Researcher: The target is a death domain-containing protein from Elapidae.

Target sequence: MALIPCCFPGSPVSSLPETVVLMDKAPLPSRSLQQGRNLYTIINAVPVRRWKEFVRGLGLQDGEIELVELEHSQFREQQYEMLKRWCQQRGASLAAILDNLEAMQLGGCAQELKEKLQNLLLRWG

Starting minibinder: PAALAGLSAEEQAEILAWLNENFVEMMRLDFLADDPAAQRRFKRRLRAFKRRLLRKRAAKAAKKQ

Predicted structure:
């Protein structure tokens, strides 16, 4: 049972991670209201089947990607760790994410991501 | 705050620029659950930014008269 983050929940795709749905239901809304929200907003903006294309486009090397896949069995944790590793590298920026989505011909996803992050930022306070 | 509802294109661009400037710190705070001092510092910077946006909006409204 899995959601496709960017386009549709329940879209007919060849491989849906069963655990994705459970992470959308954060059990501690007040405690985790700000925790991970920007991170998962970015993750959810990328179609699941194109996740590895996305992180390669950000500049993660295949060896890094493979290591994370070996270290974590759940796809959501793999996505979290891959994005975390990238954010610790030089040159990580929101512009890099948005440019990568545009290069992947996912401009609609890029625009939606901008709007969601702006709304989250304005609600933080 | 609700006072920033109905963002203009200029306001959207300013928020995006601020997000770009503060992206790495914002993401670091998402990873670091146990740093409330850093959370408070980031919130102060964010509130200061929001105040600047509201002041700009008010100044434009006053010039319009």
């Amino acid at each position: 049972m899995a959601l496709i983050p960017c386009c549709f929940p329940g879209s007919p795709v060849s491989s849906l991670p069963e655990t994705v749905v459970l992470m959308d239901k954060a059990p501690l809304p007040s405690r985790s209201l700000q925790q991970g929200r920007n991170l998962y907003t970015i993750i959810n903006a990328v179609p699941v089947r194109r996740w590895k294309e996305f992180v390669r486009g950000l500049g993660l090397q295949d060896g890094e990607i493979e290591l994370v896949e070996l270290e974590h069995s759940q796809f959501r944790e793999q996505q979290y760790e891959m994005l975390k590793r990238w954010c610790q590298q030089r040159g990580a920026s929101l512009a890099a994410i948005l440019d990568n989505l545009e290069a992947m011909q996912l401009g609609g996803c890029a625009q939606e991501l901008k709007e969601k992050l702006q709304n989250l930022l304005l609600r933080w306070g | 705050p609700a006072a920033l509802a109905g963002l203009s294109a200029e306001e959207q661009a300013e928020i995006l620029a601020w997000l770009n400037e503060n992206f790495v710190e914002m993401m670091r705070l998402d990873f670091l659950a146990d740093d409330p001092a850093a959370q408070r510092r980031f919130k102060r910077r964010l509130r200061a930014f929001k105040r600047r946006l509201l002041r700009k909006r008010a100044a434009k409204a006053a010039k319009k008269q």

Modeller: All structures and binding changes here are computed, not measured, and reflect how a prediction model rates each variant's interface.

Researcher: The first candidate changes the binder's leucine 46 to tyrosine. The leucine rests against the target's Leu121 and Trp124.

Modeller: It underperforms in silico. Tyrosine hydrogen-bonds to the backbone of both, but the binder's Lys50 loses its packing on target Leu122 and its bond to Trp124. The larger ring may crowd that neighbour.

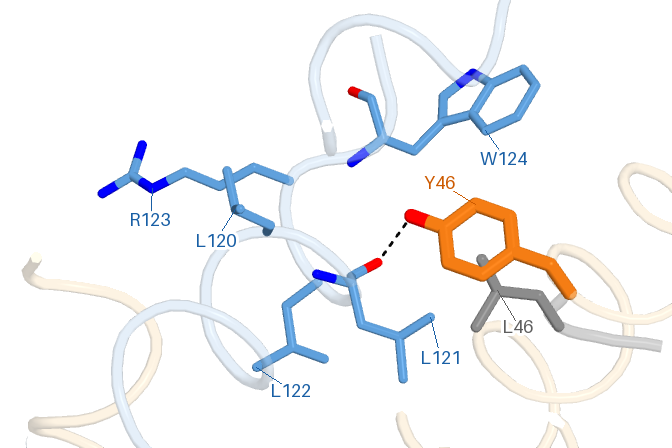
Leucine 46 to tyrosine near target Leu121, Leu122 and Trp124, with the old side chain gray, the new one orange and the target blue. Dashes in these pictures mark polar contacts in a single prediction; only those that persist from model to model count as bonds in the text.

Researcher: What about proline 1 to alanine? The proline only grazes target Leu122.

Modeller: Predicted binding is unchanged. Alanine is just as peripheral, so the binder's tip probably contributes little.

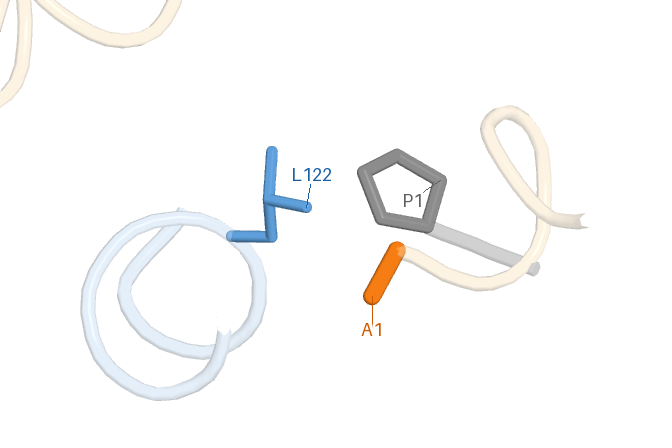
Proline 1 to alanine beside target Leu122.

Researcher: And methionine 27 to isoleucine? This residue in the binder's first helix touches target Leu39, Ile42 and Cys87.

Modeller: The candidate ties in silico with the template, our best design so far. Isoleucine loses Ile42 but keeps the others, apparently enough for this hydrophobic patch.

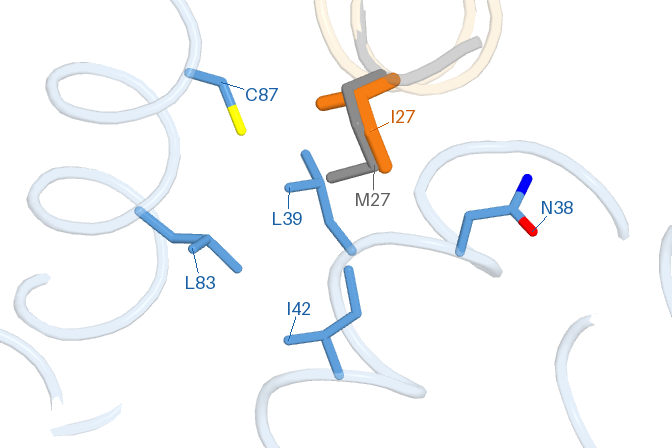
Methionine 27 to isoleucine near target Leu39, Ile42 and Cys87.

Researcher: Take leucine 19 to histidine, where the leucine nestles among target Leu94, Leu117, Gln118 and Leu121.

Modeller: That is predicted to impair binding. Histidine still reaches the leucines, though not Gln118, and the binder's Asn20 gains a hydrogen bond to the Leu94 backbone. A polar ring probably suits such oily surroundings poorly.

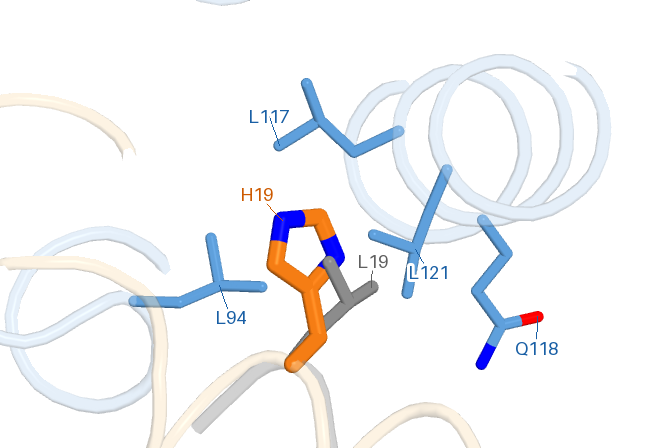
Leucine 19 to histidine among target Leu94, Leu117, Gln118 and Leu121.

Researcher: How does leucine 46 to isoleucine fare, against target Leu121 and Trp124?

Modeller: It performs about like the template in silico. Both contacts persist, and extra packing by the binder's Phe23 and Phe49 brings no clear gain. With the tyrosine result, this suggests a compact hydrophobic residue fits here.

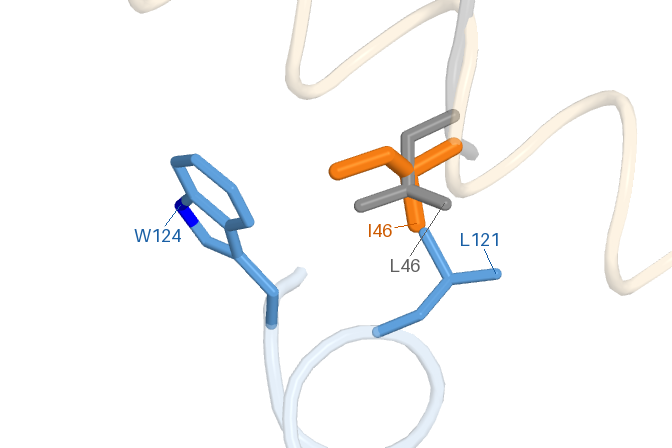
Leucine 46 to isoleucine beside target Leu121 and Trp124.

Researcher: Also in the binder's second helix, lysine 43 to methionine? The lysine lies against target Trp124.

Modeller: Predicted binding holds steady. Methionine keeps Trp124 and adds target Gly125. Either long chain can cover the ring, so the charge seems dispensable.

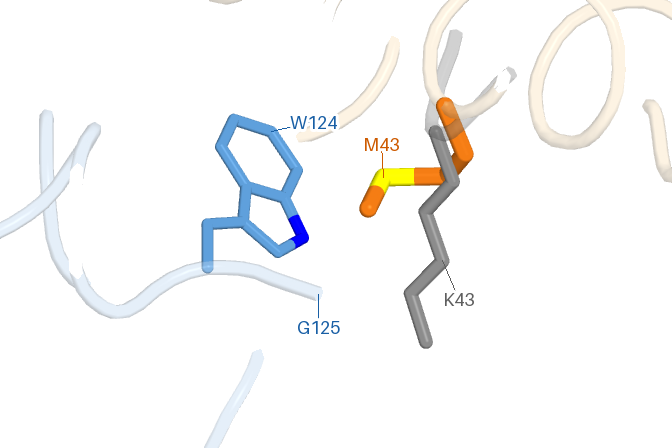
Lysine 43 to methionine near target Trp124 and Gly125.

Researcher: Consider aspartate 30 to histidine. The aspartate touches target Gly36 and Leu39 and hydrogen-bonds to the backbone of Asn38 and Leu39.

Modeller: This candidate underperforms in silico. Histidine merely leans on target Gln35 and Gly36. Those hydrogen bonds vanish, as does one from the binder's Asn20 to target Ala95. Aspartate likely caps the start of a target helix, where exposed backbone NH groups welcome a small, negative acceptor.

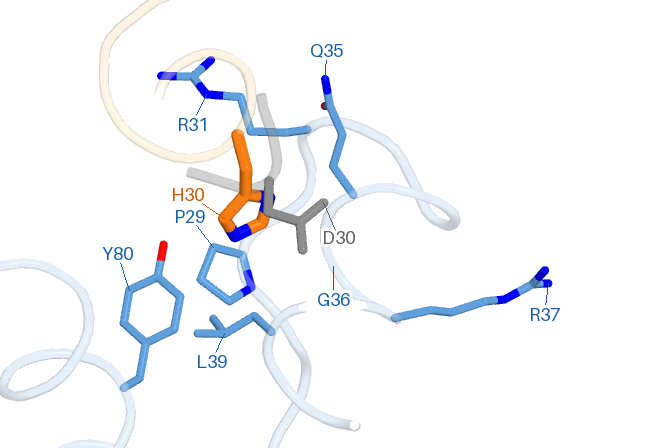
Aspartate 30 to histidine near target Gln35, Gly36 and Leu39.

Researcher: What of methionine 27 to tryptophan, in the patch formed by target Leu39, Ile42 and Cys87?

Modeller: The edit is predicted to impair binding. Tryptophan keeps those partners and adds target Leu83, Trp86 and Ile97, so the contacts alone don't explain it. Since isoleucine is tolerated, the bulky ring may fit only with strain.

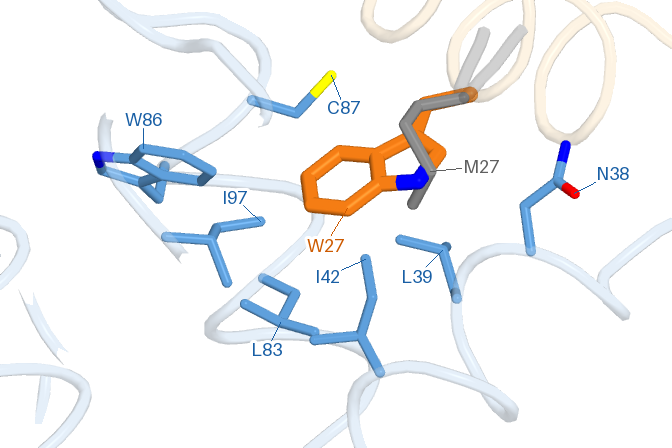
Methionine 27 to tryptophan among target Leu39, Ile42, Leu83, Trp86, Cys87 and Ile97.

Researcher: Then alanine 33 to serine, in a binder loop that just brushes target Arg31 and Gln35?

Modeller: It makes no real difference in silico. Serine only skims Gln35, probably too far out to matter.

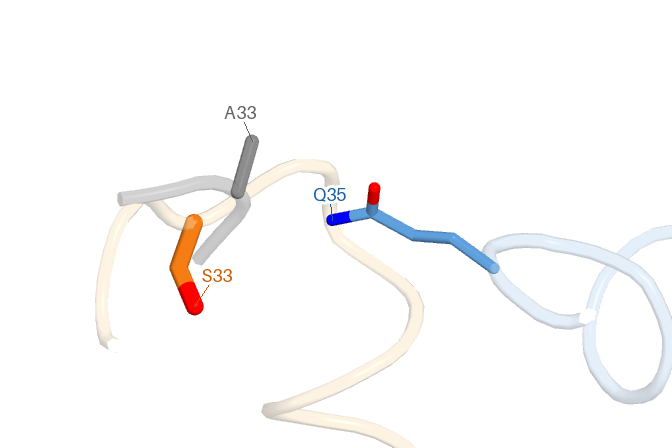
Alanine 33 to serine beside target Gln35.

Researcher: And glutamine 12 to histidine? The glutamine has a backbone hydrogen bond with target Gln118.

Modeller: Predicted binding stays level. Histidine retains that bond and adds another to Gln118. An exposed hydrogen bond competes with water, which may be why it earns nothing.

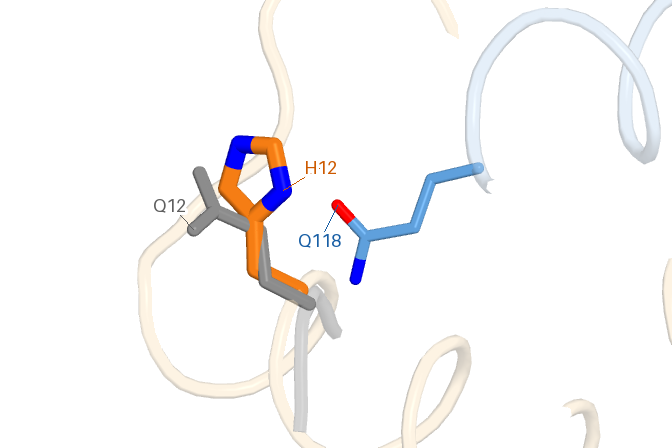
Glutamine 12 to histidine beside target Gln118.

Researcher: What does leucine 4 to phenylalanine do? This loop residue sits against target Leu122.

Modeller: It matches the template in silico. The ring covers the same leucine and finds no new partner, so either hydrophobic side chain seems adequate.

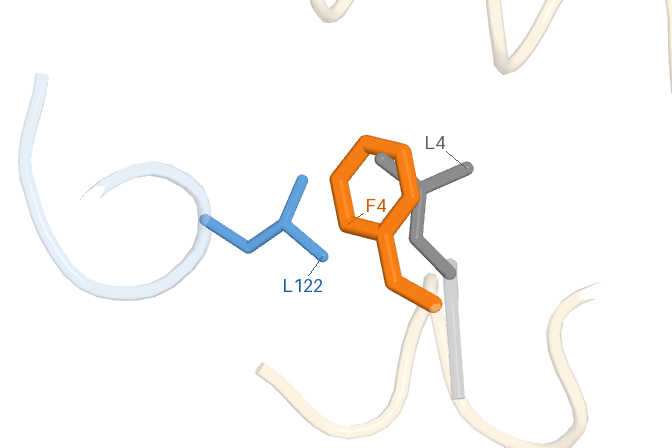
Leucine 4 to phenylalanine beside target Leu122.

Researcher: How about leucine 16 to isoleucine, where the leucine contacts target Lys114?

Modeller: Predicted binding hardly moves. Isoleucine touches both Lys114 and Gln118 on the target, and presumably shields their carbon stems about as well as leucine can.

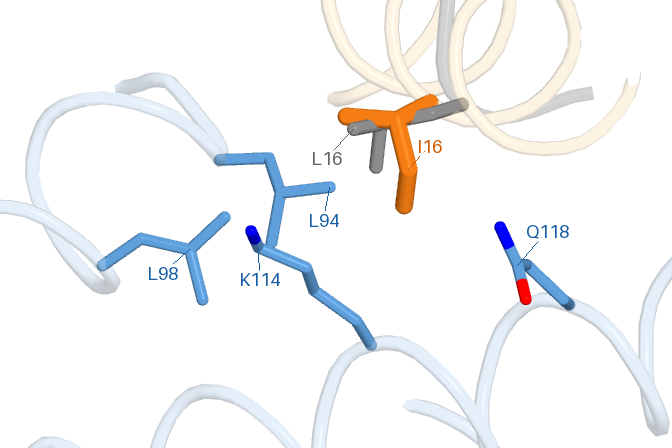
Leucine 16 to isoleucine near target Lys114 and Gln118.

Researcher: Take leucine 19 to isoleucine, at the site lined by target Leu94, Leu117, Gln118 and Leu121.

Modeller: This is predicted to improve binding, and it becomes the template. Isoleucine keeps the leucines and leaves Gln118, which the binder's Gln12 and Leu16 now press against. The binder's Asn20 gains a bond to the Leu94 backbone, while its Met26, Met27 and Lys50 give up some contact. Histidine also leaves Gln118 and allows that bond, so the likelier advantage is isoleucine's branched, nonpolar shape.

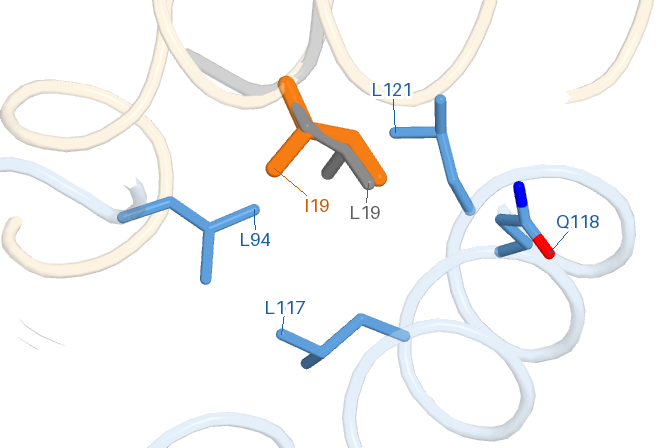
Leucine 19 to isoleucine among target Leu94, Leu117, Gln118 and Leu121.

Researcher: With Ile19 in place, what about asparagine 20 to aspartate? The asparagine touches target Leu94 and hydrogen-bonds to the backbone there and at Ala95.

Modeller: The candidate draws level in silico, so Asn20 stays. Aspartate preserves these contacts, suggesting that a short hydrogen-bond acceptor serves with or without charge.

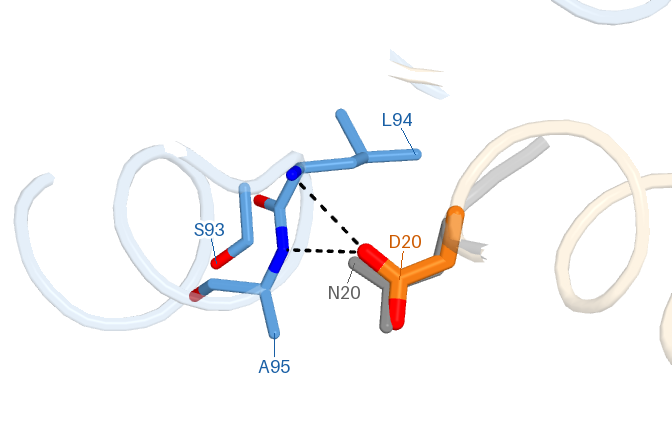
Asparagine 20 to aspartate near target Leu94 and Ala95.

Researcher: And leucine 16 to serine? The leucine now lies across target Lys114 and Gln118.

Modeller: Serine underperforms in silico. It hydrogen-bonds to Gln118 but loses the packing, and the binder's Gln12 stops packing on Gln118 too, although Ile19 reaches it. Given that isoleucine is tolerated, nonpolar bulk seems to matter more here than a hydrogen bond.

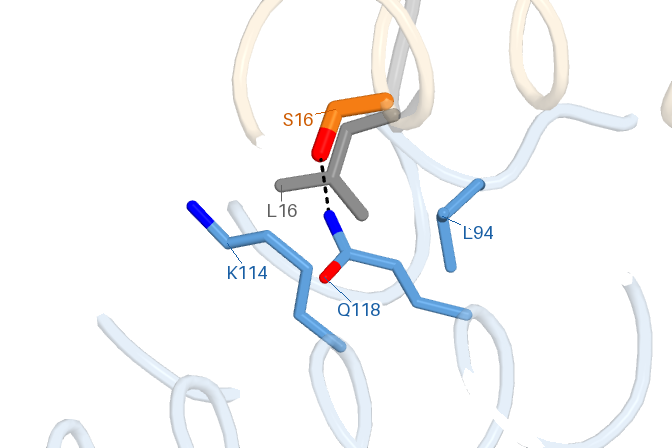
Leucine 16 to serine near target Lys114 and Gln118.

Researcher: What about phenylalanine 42 to tryptophan? The phenylalanine meets target Trp124.

Modeller: Predicted binding is essentially the same. The larger ring still meets only Trp124, with some reshuffling around the binder's Met26 and Met27. Either aromatic appears sufficient.

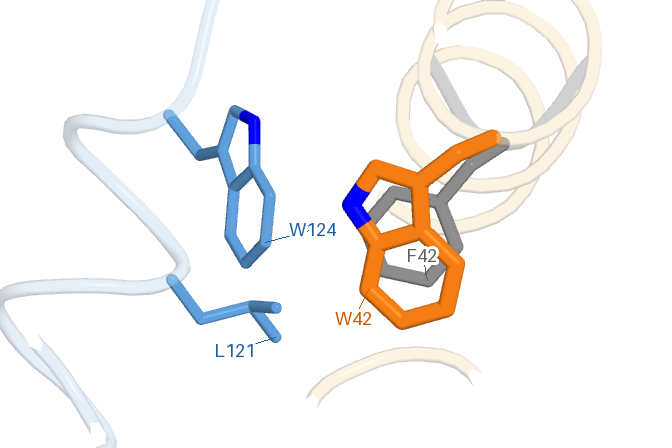
Phenylalanine 42 to tryptophan near target Leu121 and Trp124.

Researcher: Consider phenylalanine 31 to tyrosine. In the template, that ring touches target Leu39, Lys84 and Gln88.

Modeller: It outperforms the template in silico and is carried forward. Tyrosine keeps Lys84 and Gln88 but leaves Leu39. The binder's Val24 gains target Ala92, and its Met26 gains packing and a backbone hydrogen bond with target Asn38, while its Asp30 loses a backbone bond to target Gly36. The hydroxyl may suit the polar neighbours, though it shows no hydrogen bond to them, so the cause is uncertain.

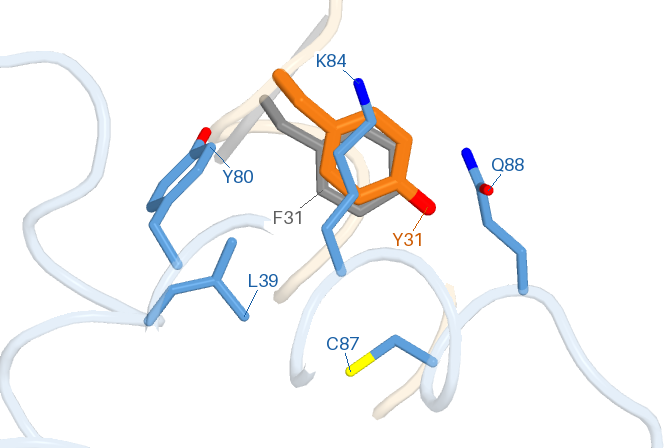
Phenylalanine 31 to tyrosine near target Leu39, Lys84 and Gln88.

Researcher: And phenylalanine 23 to glutamate? The ring is surrounded by target Ile42, Trp86, Cys87, Ala92, Ser93, Leu94 and Ile97.

Modeller: That is predicted to impair binding severely. The binder has no reliable placement, so new contacts can't be described. Removing the ring and putting a charge in a largely hydrophobic pocket probably costs it a central anchor.

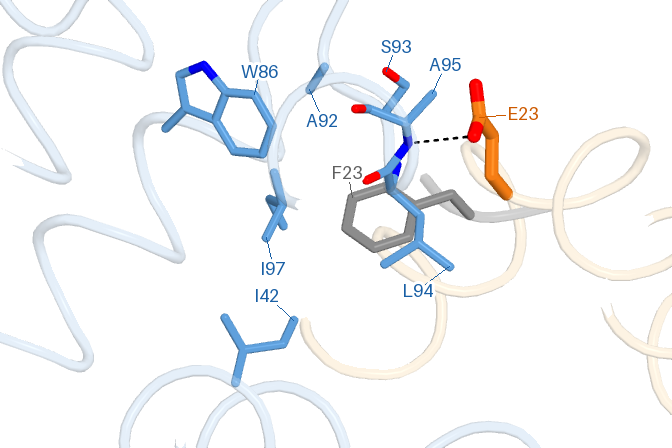
Phenylalanine 23 to glutamate near target Ile42, Trp86, Ala92, Leu94 and Ile97.

Researcher: Which design comes out best overall?

Modeller: The one combining leucine 19 to isoleucine with phenylalanine 31 to tyrosine. It outperforms the start in silico, with a confidently predicted interface.

Final sequence: PAALAGLSAEEQAEILAWINENFVEMMRLDYLADDPAAQRRFKRRLRAFKRRLLRKRAAKAAKKQ

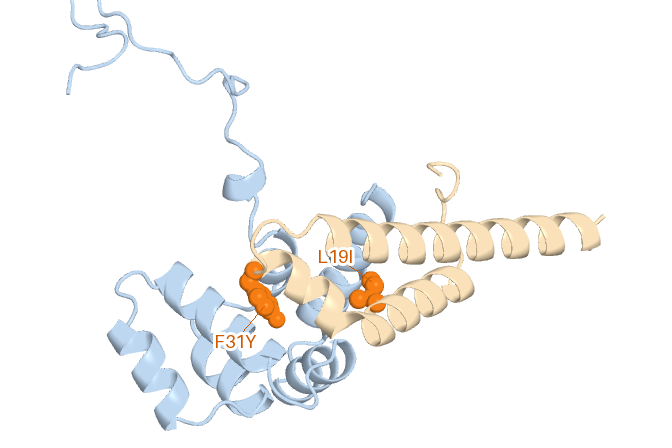
The final complex, with the target pale blue, the binder pale orange and the side chains that differ from the start as orange spheres.

Researcher: So what does this target want from a binder?

Modeller: The predictions favor a hydrophobic face on the binder's first helix. Phe23 fills the target pocket around Ile42, Trp86 and Ile97, and Ile19 fits among target Leu94, Leu117 and Leu121. Binder positions 16 and 27 suit medium nonpolar side chains, and position 31 prefers tyrosine to phenylalanine beside target Lys84 and Gln88.

They also favor short acceptors facing the target's backbone: Asp30 at target Asn38 and Leu39, and asparagine or aspartate at binder position 20. On the binder's second helix, an aromatic at 42 and leucine or isoleucine at 46 cover target Trp124, with Lys50 bonding to the nearby backbone.

They disfavor charge at binder position 23, polar replacements at 16 and 19, histidine at 30, and large rings at 27 and 46, even where these add contacts or hydrogen bonds.